A histidine flanked by aromatic side chains lay near the middle of a largely helical site on the target, an LXG domain-containing protein from Paenibacillus. The binder, a 92-residue miniprotein, met this surface with an N-terminal loop and three helices. All structures were predicted, and every effect on binding was inferred from those models rather than measured.

Target sequence: MSSLIVIARNLNDSLTDYTTIHDGIFKKTLRKTVPIPFLFKAINFQELEQKLQTVHNDLSRYKTQVNDIRQSGSEDINKCNIFIEYVDKLIYAVQLLQGITRNLFLKSQGDNTYKLSEHTELVKRYETAVDAYYSLGDKMNSVFS

Starting binder sequence: MKKKKKYFKFDKPIFKVSFYFMQLLFLLDMSEDDDIDEEDEKLLKEEYKELKSKVKKLYEEMKNSENPEDYEDEIELAEEMLKELDEVLEEM

Structure prediction before any mutation:
Amino acid sequence: MSSLIVIARNLNDSLTDYTTIHDGIFKKTLRKTVPIPFLFKAINFQELEQKLQTVHNDLSRYKTQVNDIRQSGSEDINKCNIFIEYVDKLIYAVQLLQGITRNLFLKSQGDNTYKLSEHTELVKRYETAVDAYYSLGDKMNSVFS
Amino acid sequence: MKKKKKYFKFDKPIFKVSFYFMQLLFLLDMSEDDDIDEEDEKLLKEEYKELKSKVKKLYEEMKNSENPEDYEDEIELAEEMLKELDEVLEEM
């Protein structure tokens, strides 16, 4: 198995971690015991921030590894370019979610500087960023599956 | 026959339900703020309406899918979210 394919499989594991962060809020036992209107203040946003930072660090490492492979010429340059395009868009989406999560953490601790209009804008940017990397998923599968 | 592992994609409805749930929790917390001005209150109402539309569309997508049993928890959560959204909007 080529080193590029191994890195692509590690990327997919990090994507799974990222989607598990999304899904974890949904299925946590806390939802069953805390009424929905009060659940926001019970969420452990610090834990979510730490998990997102790990994902971000891993994705950045994979991008560096593939950039090094591309410069060395040891793998197909088109595959390297496809990988880098996907991971760039995924990193951007993760960065946006990190920012949203940080703002939600601060608000949960009593910081009222995060405005509803700012949140609305960041959510729209995040949803667009998610669509961007998701749309490249089929190209990644055609090359790395 | 085993299903092939999906790579570089995820189940988009499950992903969306989770994000819409977080959005609902934030809006409910904003509604508890006594210092909301008139402009933010209007924006808040618009956000509740938009979220309700998105959740309802996603709920119908999951219920009408080929395998709705794969979304049992997500469908239940969407129903709970729609109930909360209806109650909030009725009061605004």

Each variant was built on, and compared with, the best design so far, termed the reference. All mutations were in the binder.

The first variant combined the loop mutations Lys5Phe and Asp11Met, and the modelled interface deteriorated. Phe5 packed against target Leu15 and Thr16, while position 11 remained without a stable partner. Nearby, binder Phe8 lost its backbone hydrogen bond to target Tyr86, which may have offset the new packing.

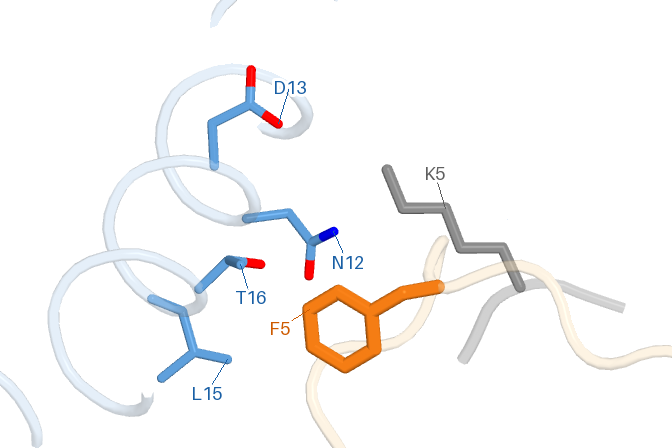
Lys5Phe near target Leu15 and Thr16, with the old side chain in gray, the new in orange and target residues in blue. These views use one predicted model apiece and draw its polar contacts as dashes; the text follows the consensus of the predictions, so the two can differ.

Lys5Phe, Phe8Tyr and Phe21Gln together left the modelled interface essentially unchanged. Tyr8 gave up the loop's packing around target Tyr86 and Met140, and Gln21 traded hydrophobic contacts for a hydrogen bond to the backbone of target Thr29. New salt bridges from binder Lys16 to target Glu127 and Asp131 perhaps compensated.

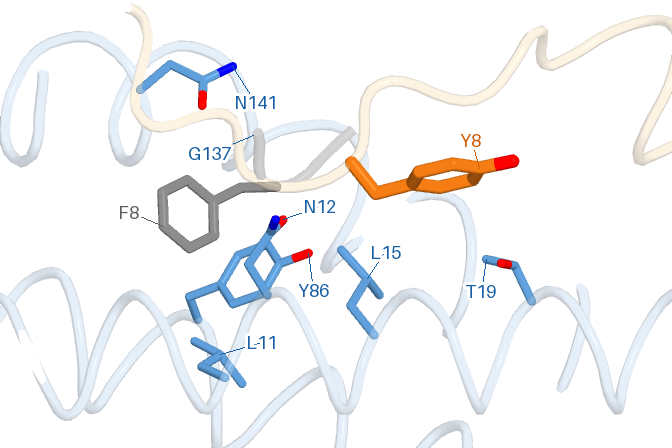
Phe8Tyr among target Asn12, Leu15 and Tyr86.

With Leu44Phe and Glu47Tyr, both in helix 2, the modelled interface deteriorated. Phe44 gained no partner beyond target Leu116. Tyr47 packed on target Leu116 and Thr120 but lost the glutamate's hydrogen bond to the latter, suggesting that bulk was a poor substitute for a polar contact.

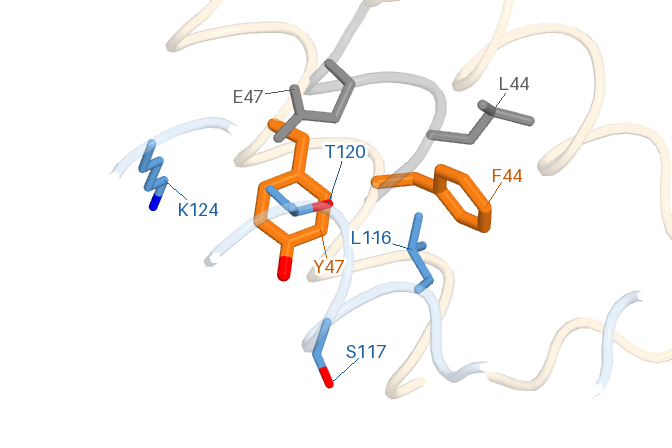
Glu47Tyr and Leu44Phe beside target Leu116 and Thr120.

Phe21Leu, Leu43Met and Glu76Gln produced a deterioration in the modelled interface. Leu21 retained target Phe26 but no longer reached Arg31, Ile36 or Leu39. Met43 lost target Ser117, and neutralizing position 76 removed a salt bridge to target Lys32. Any of these losses could have contributed.

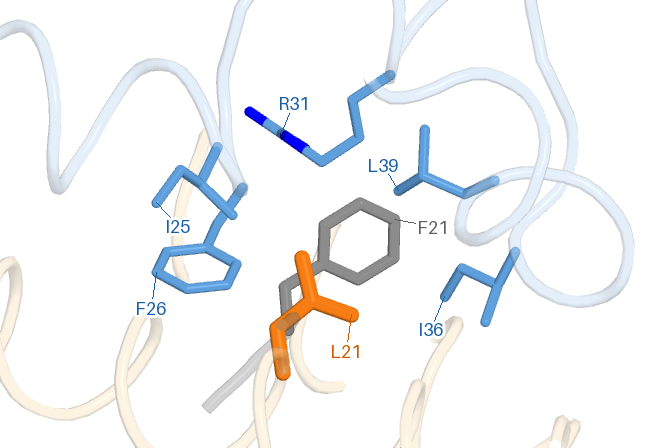
Phe21Leu near target Phe26, Arg31, Ile36 and Leu39.

When Met22Glu, Leu25Arg and Glu47Thr were introduced, the modelled interface deteriorated. Glu22 abandoned the methionine's contacts with target Ile25, Ile43, Phe45 and Leu104 and lay against target Phe26 and Phe40, probably a costly setting for a carboxylate. Arg25 kept only target Ile36, and the short Thr47 scarcely reached target Thr120.

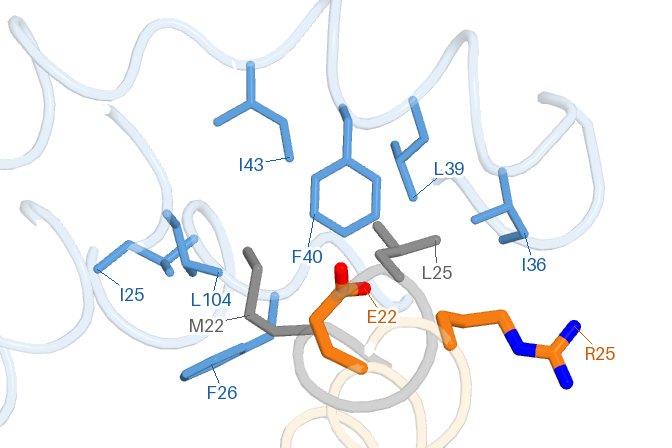
Met22Glu and Leu25Arg among target Phe26, Ile36 and Phe40.

The combination of Phe10Val, Glu76Lys and Glu80Leu made the modelled interface deteriorate sharply. In the loop, the smaller Val10 lost packing on target Thr19 and Tyr133, along with the backbone hydrogen bond to Tyr134. In helix 3, the salt bridges to target Lys32 and Arg31 disappeared, so separate regions suffered at once.

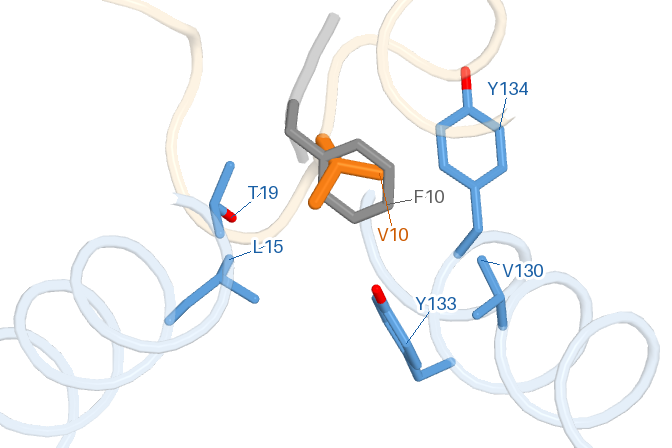
Phe10Val beside target Leu15, Thr19, Tyr133 and Tyr134.

Phe19Tyr was paired with Leu77Val, and the modelled interface deteriorated. The hydroxyl of Tyr19 found no hydrogen-bond partner on the target, and the ring lost target Val123. The shorter Val77 no longer packed on target Phe26.

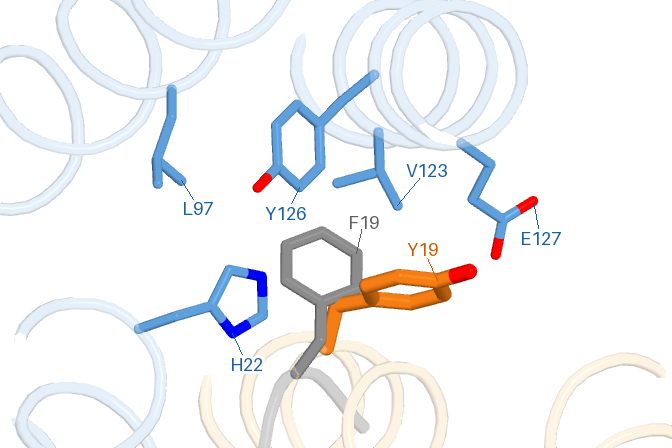
Phe19Tyr among target His22, Val123, Tyr126 and Glu127.

With Phe19Leu and Met22Gly in helix 1, the modelled interface improved. Leu19 retained target His22, Tyr126 and Glu127 and exchanged Val123 for Phe26, whereas Gly22 surrendered the methionine's packing. Binder Phe15 gained a backbone hydrogen bond to target His22, and binder Tyr20 a hydrogen bond to target Glu127. Smaller side chains may have let the helix settle more favorably, although neither mutation was tested alone. Both were carried forward in the new reference.

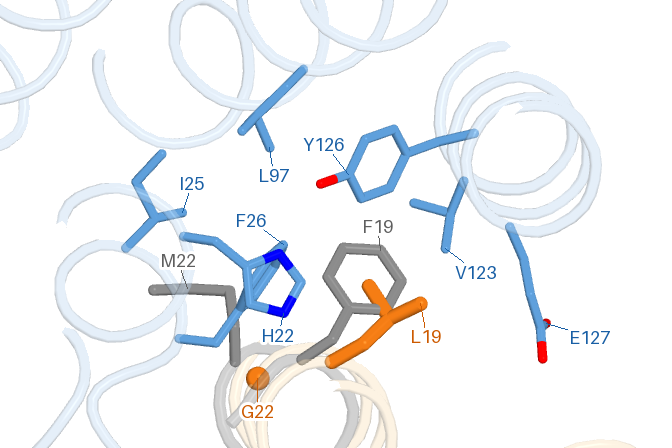
Phe19Leu and Met22Gly near target His22, Phe26 and Tyr126.

Tyr7Leu, Tyr20Arg and Leu77Asp led to a large deterioration of the modelled interface. Leu7 lost its hold on target Asn12 and Asn141, and Asp77 lost the packing on target Lys28 and Arg31. Arg20 formed a salt bridge with target Glu127 but approached the like charge of target Lys124. The binder also shifted position, making the causes hard to separate.

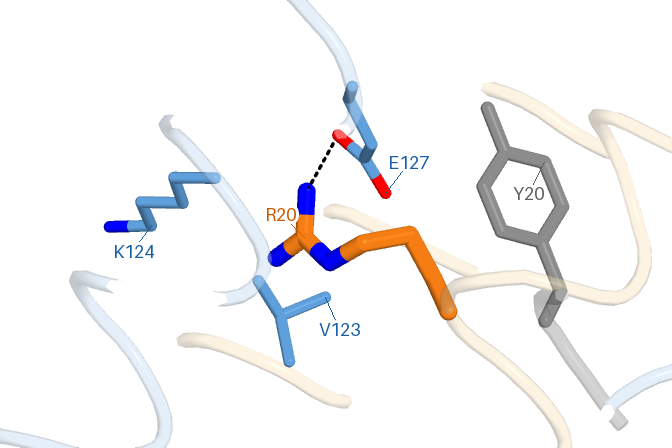
Tyr20Arg near target Lys124 and Glu127.

After Gln23Tyr and Asp40Lys, the modelled interface was much as before. Tyr23 added target Thr120 to an existing contact with Val123, and position 40 packed on target Leu116 with either charge. Neither mutation was retained.

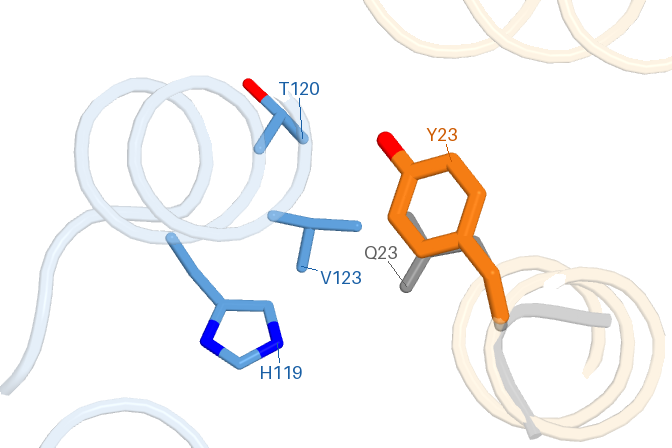
Gln23Tyr beside target Thr120 and Val123.

In the variant carrying Phe10Ile, Tyr20Ala and Glu84Gln, the modelled interface deteriorated. Ile10 preserved the phenylalanine's packing partners but, like valine, lacked the backbone hydrogen bond to target Tyr134. Ala20 could not reach target Glu127. Position 84 had no stable contact before or after, making the other mutations the likelier causes.

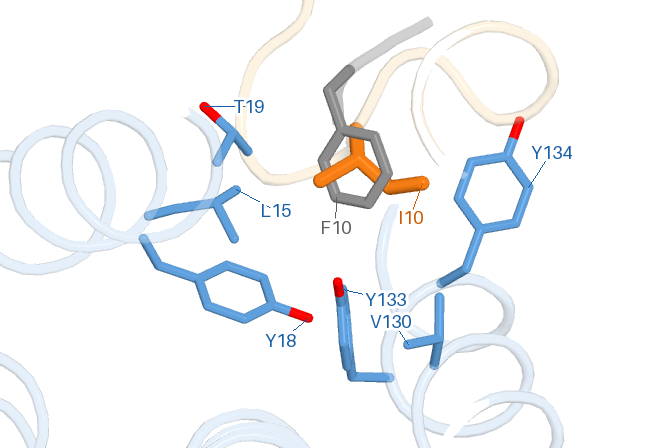
Phe10Ile among target Leu15, Thr19, Tyr133 and Tyr134.

Leu44Tyr and Glu47Lys caused the modelled interface to deteriorate markedly. Tyr44 still packed on target Leu116. In this reference, however, binder Glu47 and Glu50 both formed salt bridges with target Lys124, and both were lost. Placing a positive charge opposite that lysine was a plausible cause.

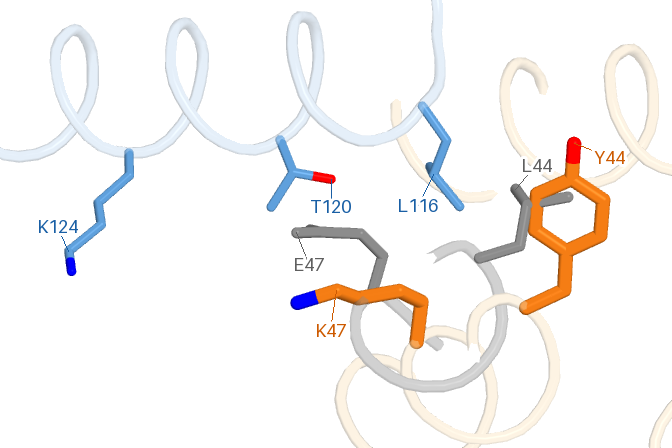
Glu47Lys and Leu44Tyr near target Leu116, Thr120 and Lys124.

For Phe26Tyr, Glu47Gln and Glu50Asp, the result was a deterioration of the modelled interface. Binder Tyr26 kept most of its packing but lost target Lys107. Neither the neutral Gln47 nor the shorter Asp50 paired with target Lys124, suggesting that both charge and reach mattered there.

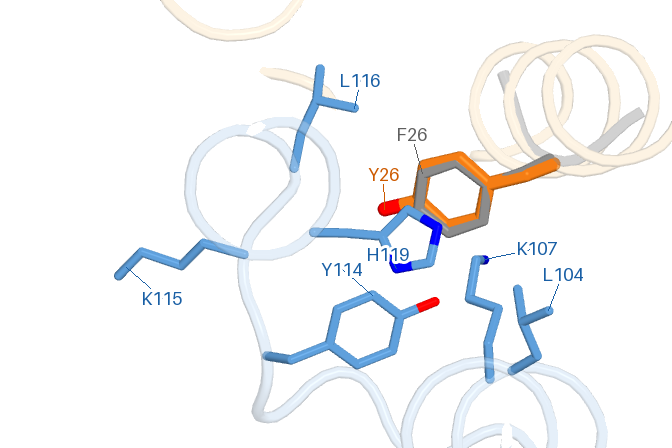
Phe26Tyr among target Leu104, Lys107, Tyr114 and His119.

Lys4Ile, Phe21Gln and Leu25Asp were combined, and the modelled interface improved. Position 4 had no stable contact in either form. Gln21 replaced the ring's packing with a hydrogen bond to the backbone of target Lys28 and a contact with Arg31. Asp25 left target Ile36 and Leu39 to form salt bridges with Lys28 and Arg31. Binder Gly22 also gained a backbone hydrogen bond with target Phe26, and binder Glu84 a salt bridge to target Arg31. Polar groups appeared to suit this basic stretch, though no mutation was isolated. This variant became the reference.

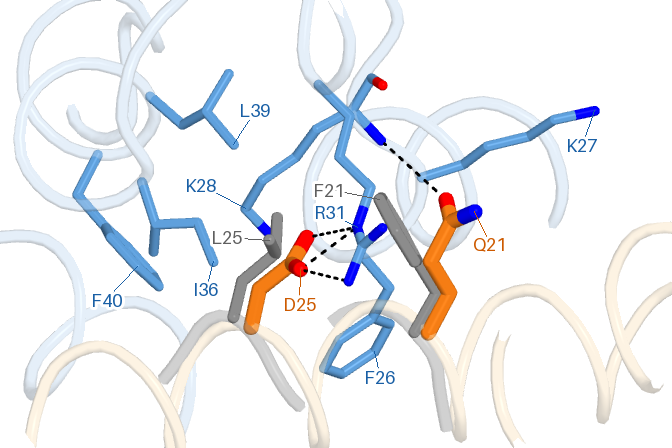
Phe21Gln and Leu25Asp beside target Lys28 and Arg31.

Lys5Phe with Lys42Ala had no appreciable effect on the modelled interface. Phe5 now packed on target Arg9, and position 42 had no steady partner. Phe5 had met different target residues in each variant containing it, which argued against a defined pocket.

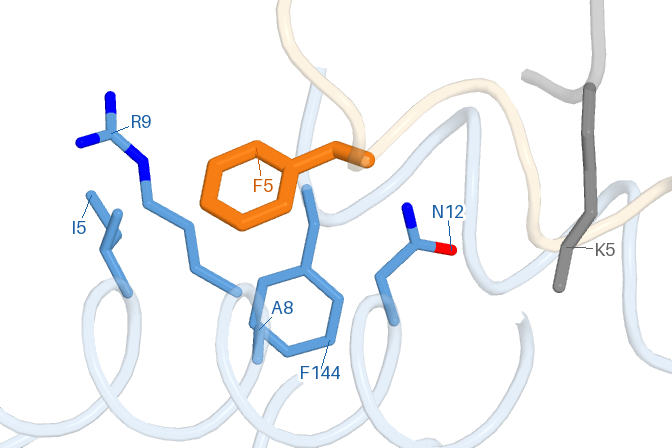
Lys5Phe near target Arg9, with the old binder superposed on the new pose.

Upon introducing Phe15Tyr, Asp25Ile and Asp29Asn, the modelled interface deteriorated. Tyr15 added hydrogen bonds to target Tyr18, His22 and Tyr126. However, Ile25 lost the salt bridges to target Lys28 and Arg31, and Asn29 lost that to target Lys107. Removing these charges probably outweighed any benefit from the hydroxyl.

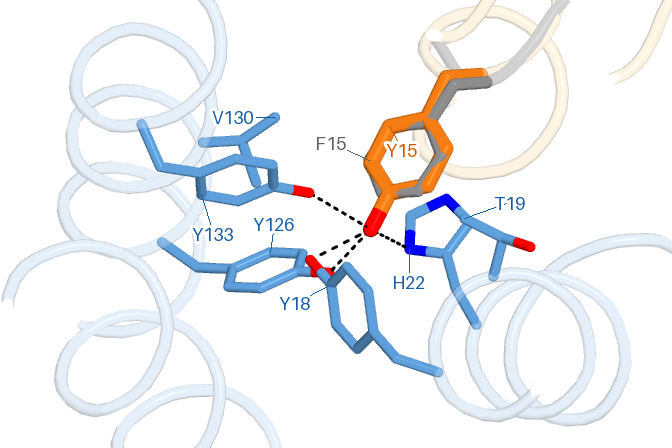
Phe15Tyr among target Tyr18, His22 and Tyr126.

Asp11Met and Asp73Glu left the modelled interface about the same. Neither position made a stable contact with the target before or after mutation, and the reference was kept.

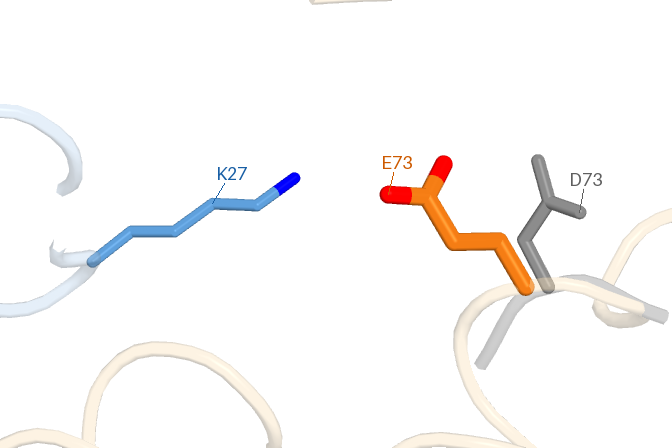
Asp73Glu near target Lys27.

The best design overall carried Lys4Ile, Phe19Leu, Phe21Gln, Met22Gly and Leu25Asp. Its modelled interface was confidently predicted and greatly improved over that of the starting binder.

Final binder sequence: MKKIKKYFKFDKPIFKVSLYQGQLDFLLDMSEDDDIDEEDEKLLKEEYKELKSKVKKLYEEMKNSENPEDYEDEIELAEEMLKELDEVLEEM

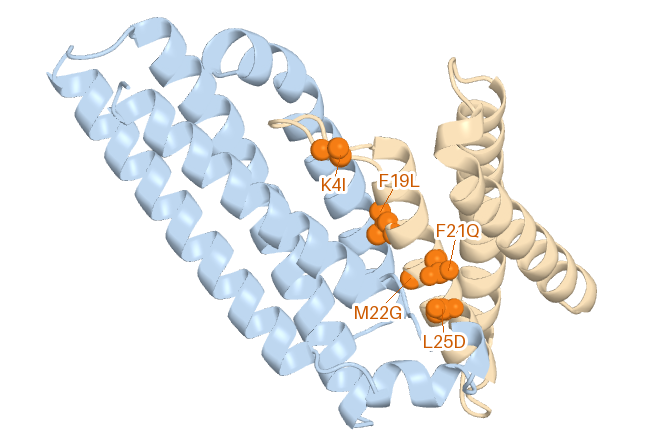
The final complex, with the target in pale blue, the binder in pale orange and side chains differing from the start as orange spheres.

Taken together, the predictions favored a binder with aromatic anchors, a compact center and acidic flanks. Binder Tyr7, Phe8 and Phe10 held the loop against target Asn12, Tyr86 and Tyr134, while binder Phe15 packed by target His22 and binder Phe26 by target Leu104 and Tyr114. In helix 1, the models preferred leucine at 19 together with glycine at 22, with Tyr20 bonded to target Glu127. They also favored glutamine at 21 together with aspartate at 25 facing target Lys28 and Arg31, aspartate at 29 facing target Lys107, and glutamates at 47 and 50 facing target Lys124.

Because mutations were always tested in groups, individual preferences remained inferences. The predictions argued against neutralizing or reversing those acidic residues, placing a charge at 22, substituting branched aliphatic side chains at 10, shortening Leu77 or putting aromatic rings at 44. Extra hydrophobic bulk at the peripheral positions 5 and 11 brought no predicted gain.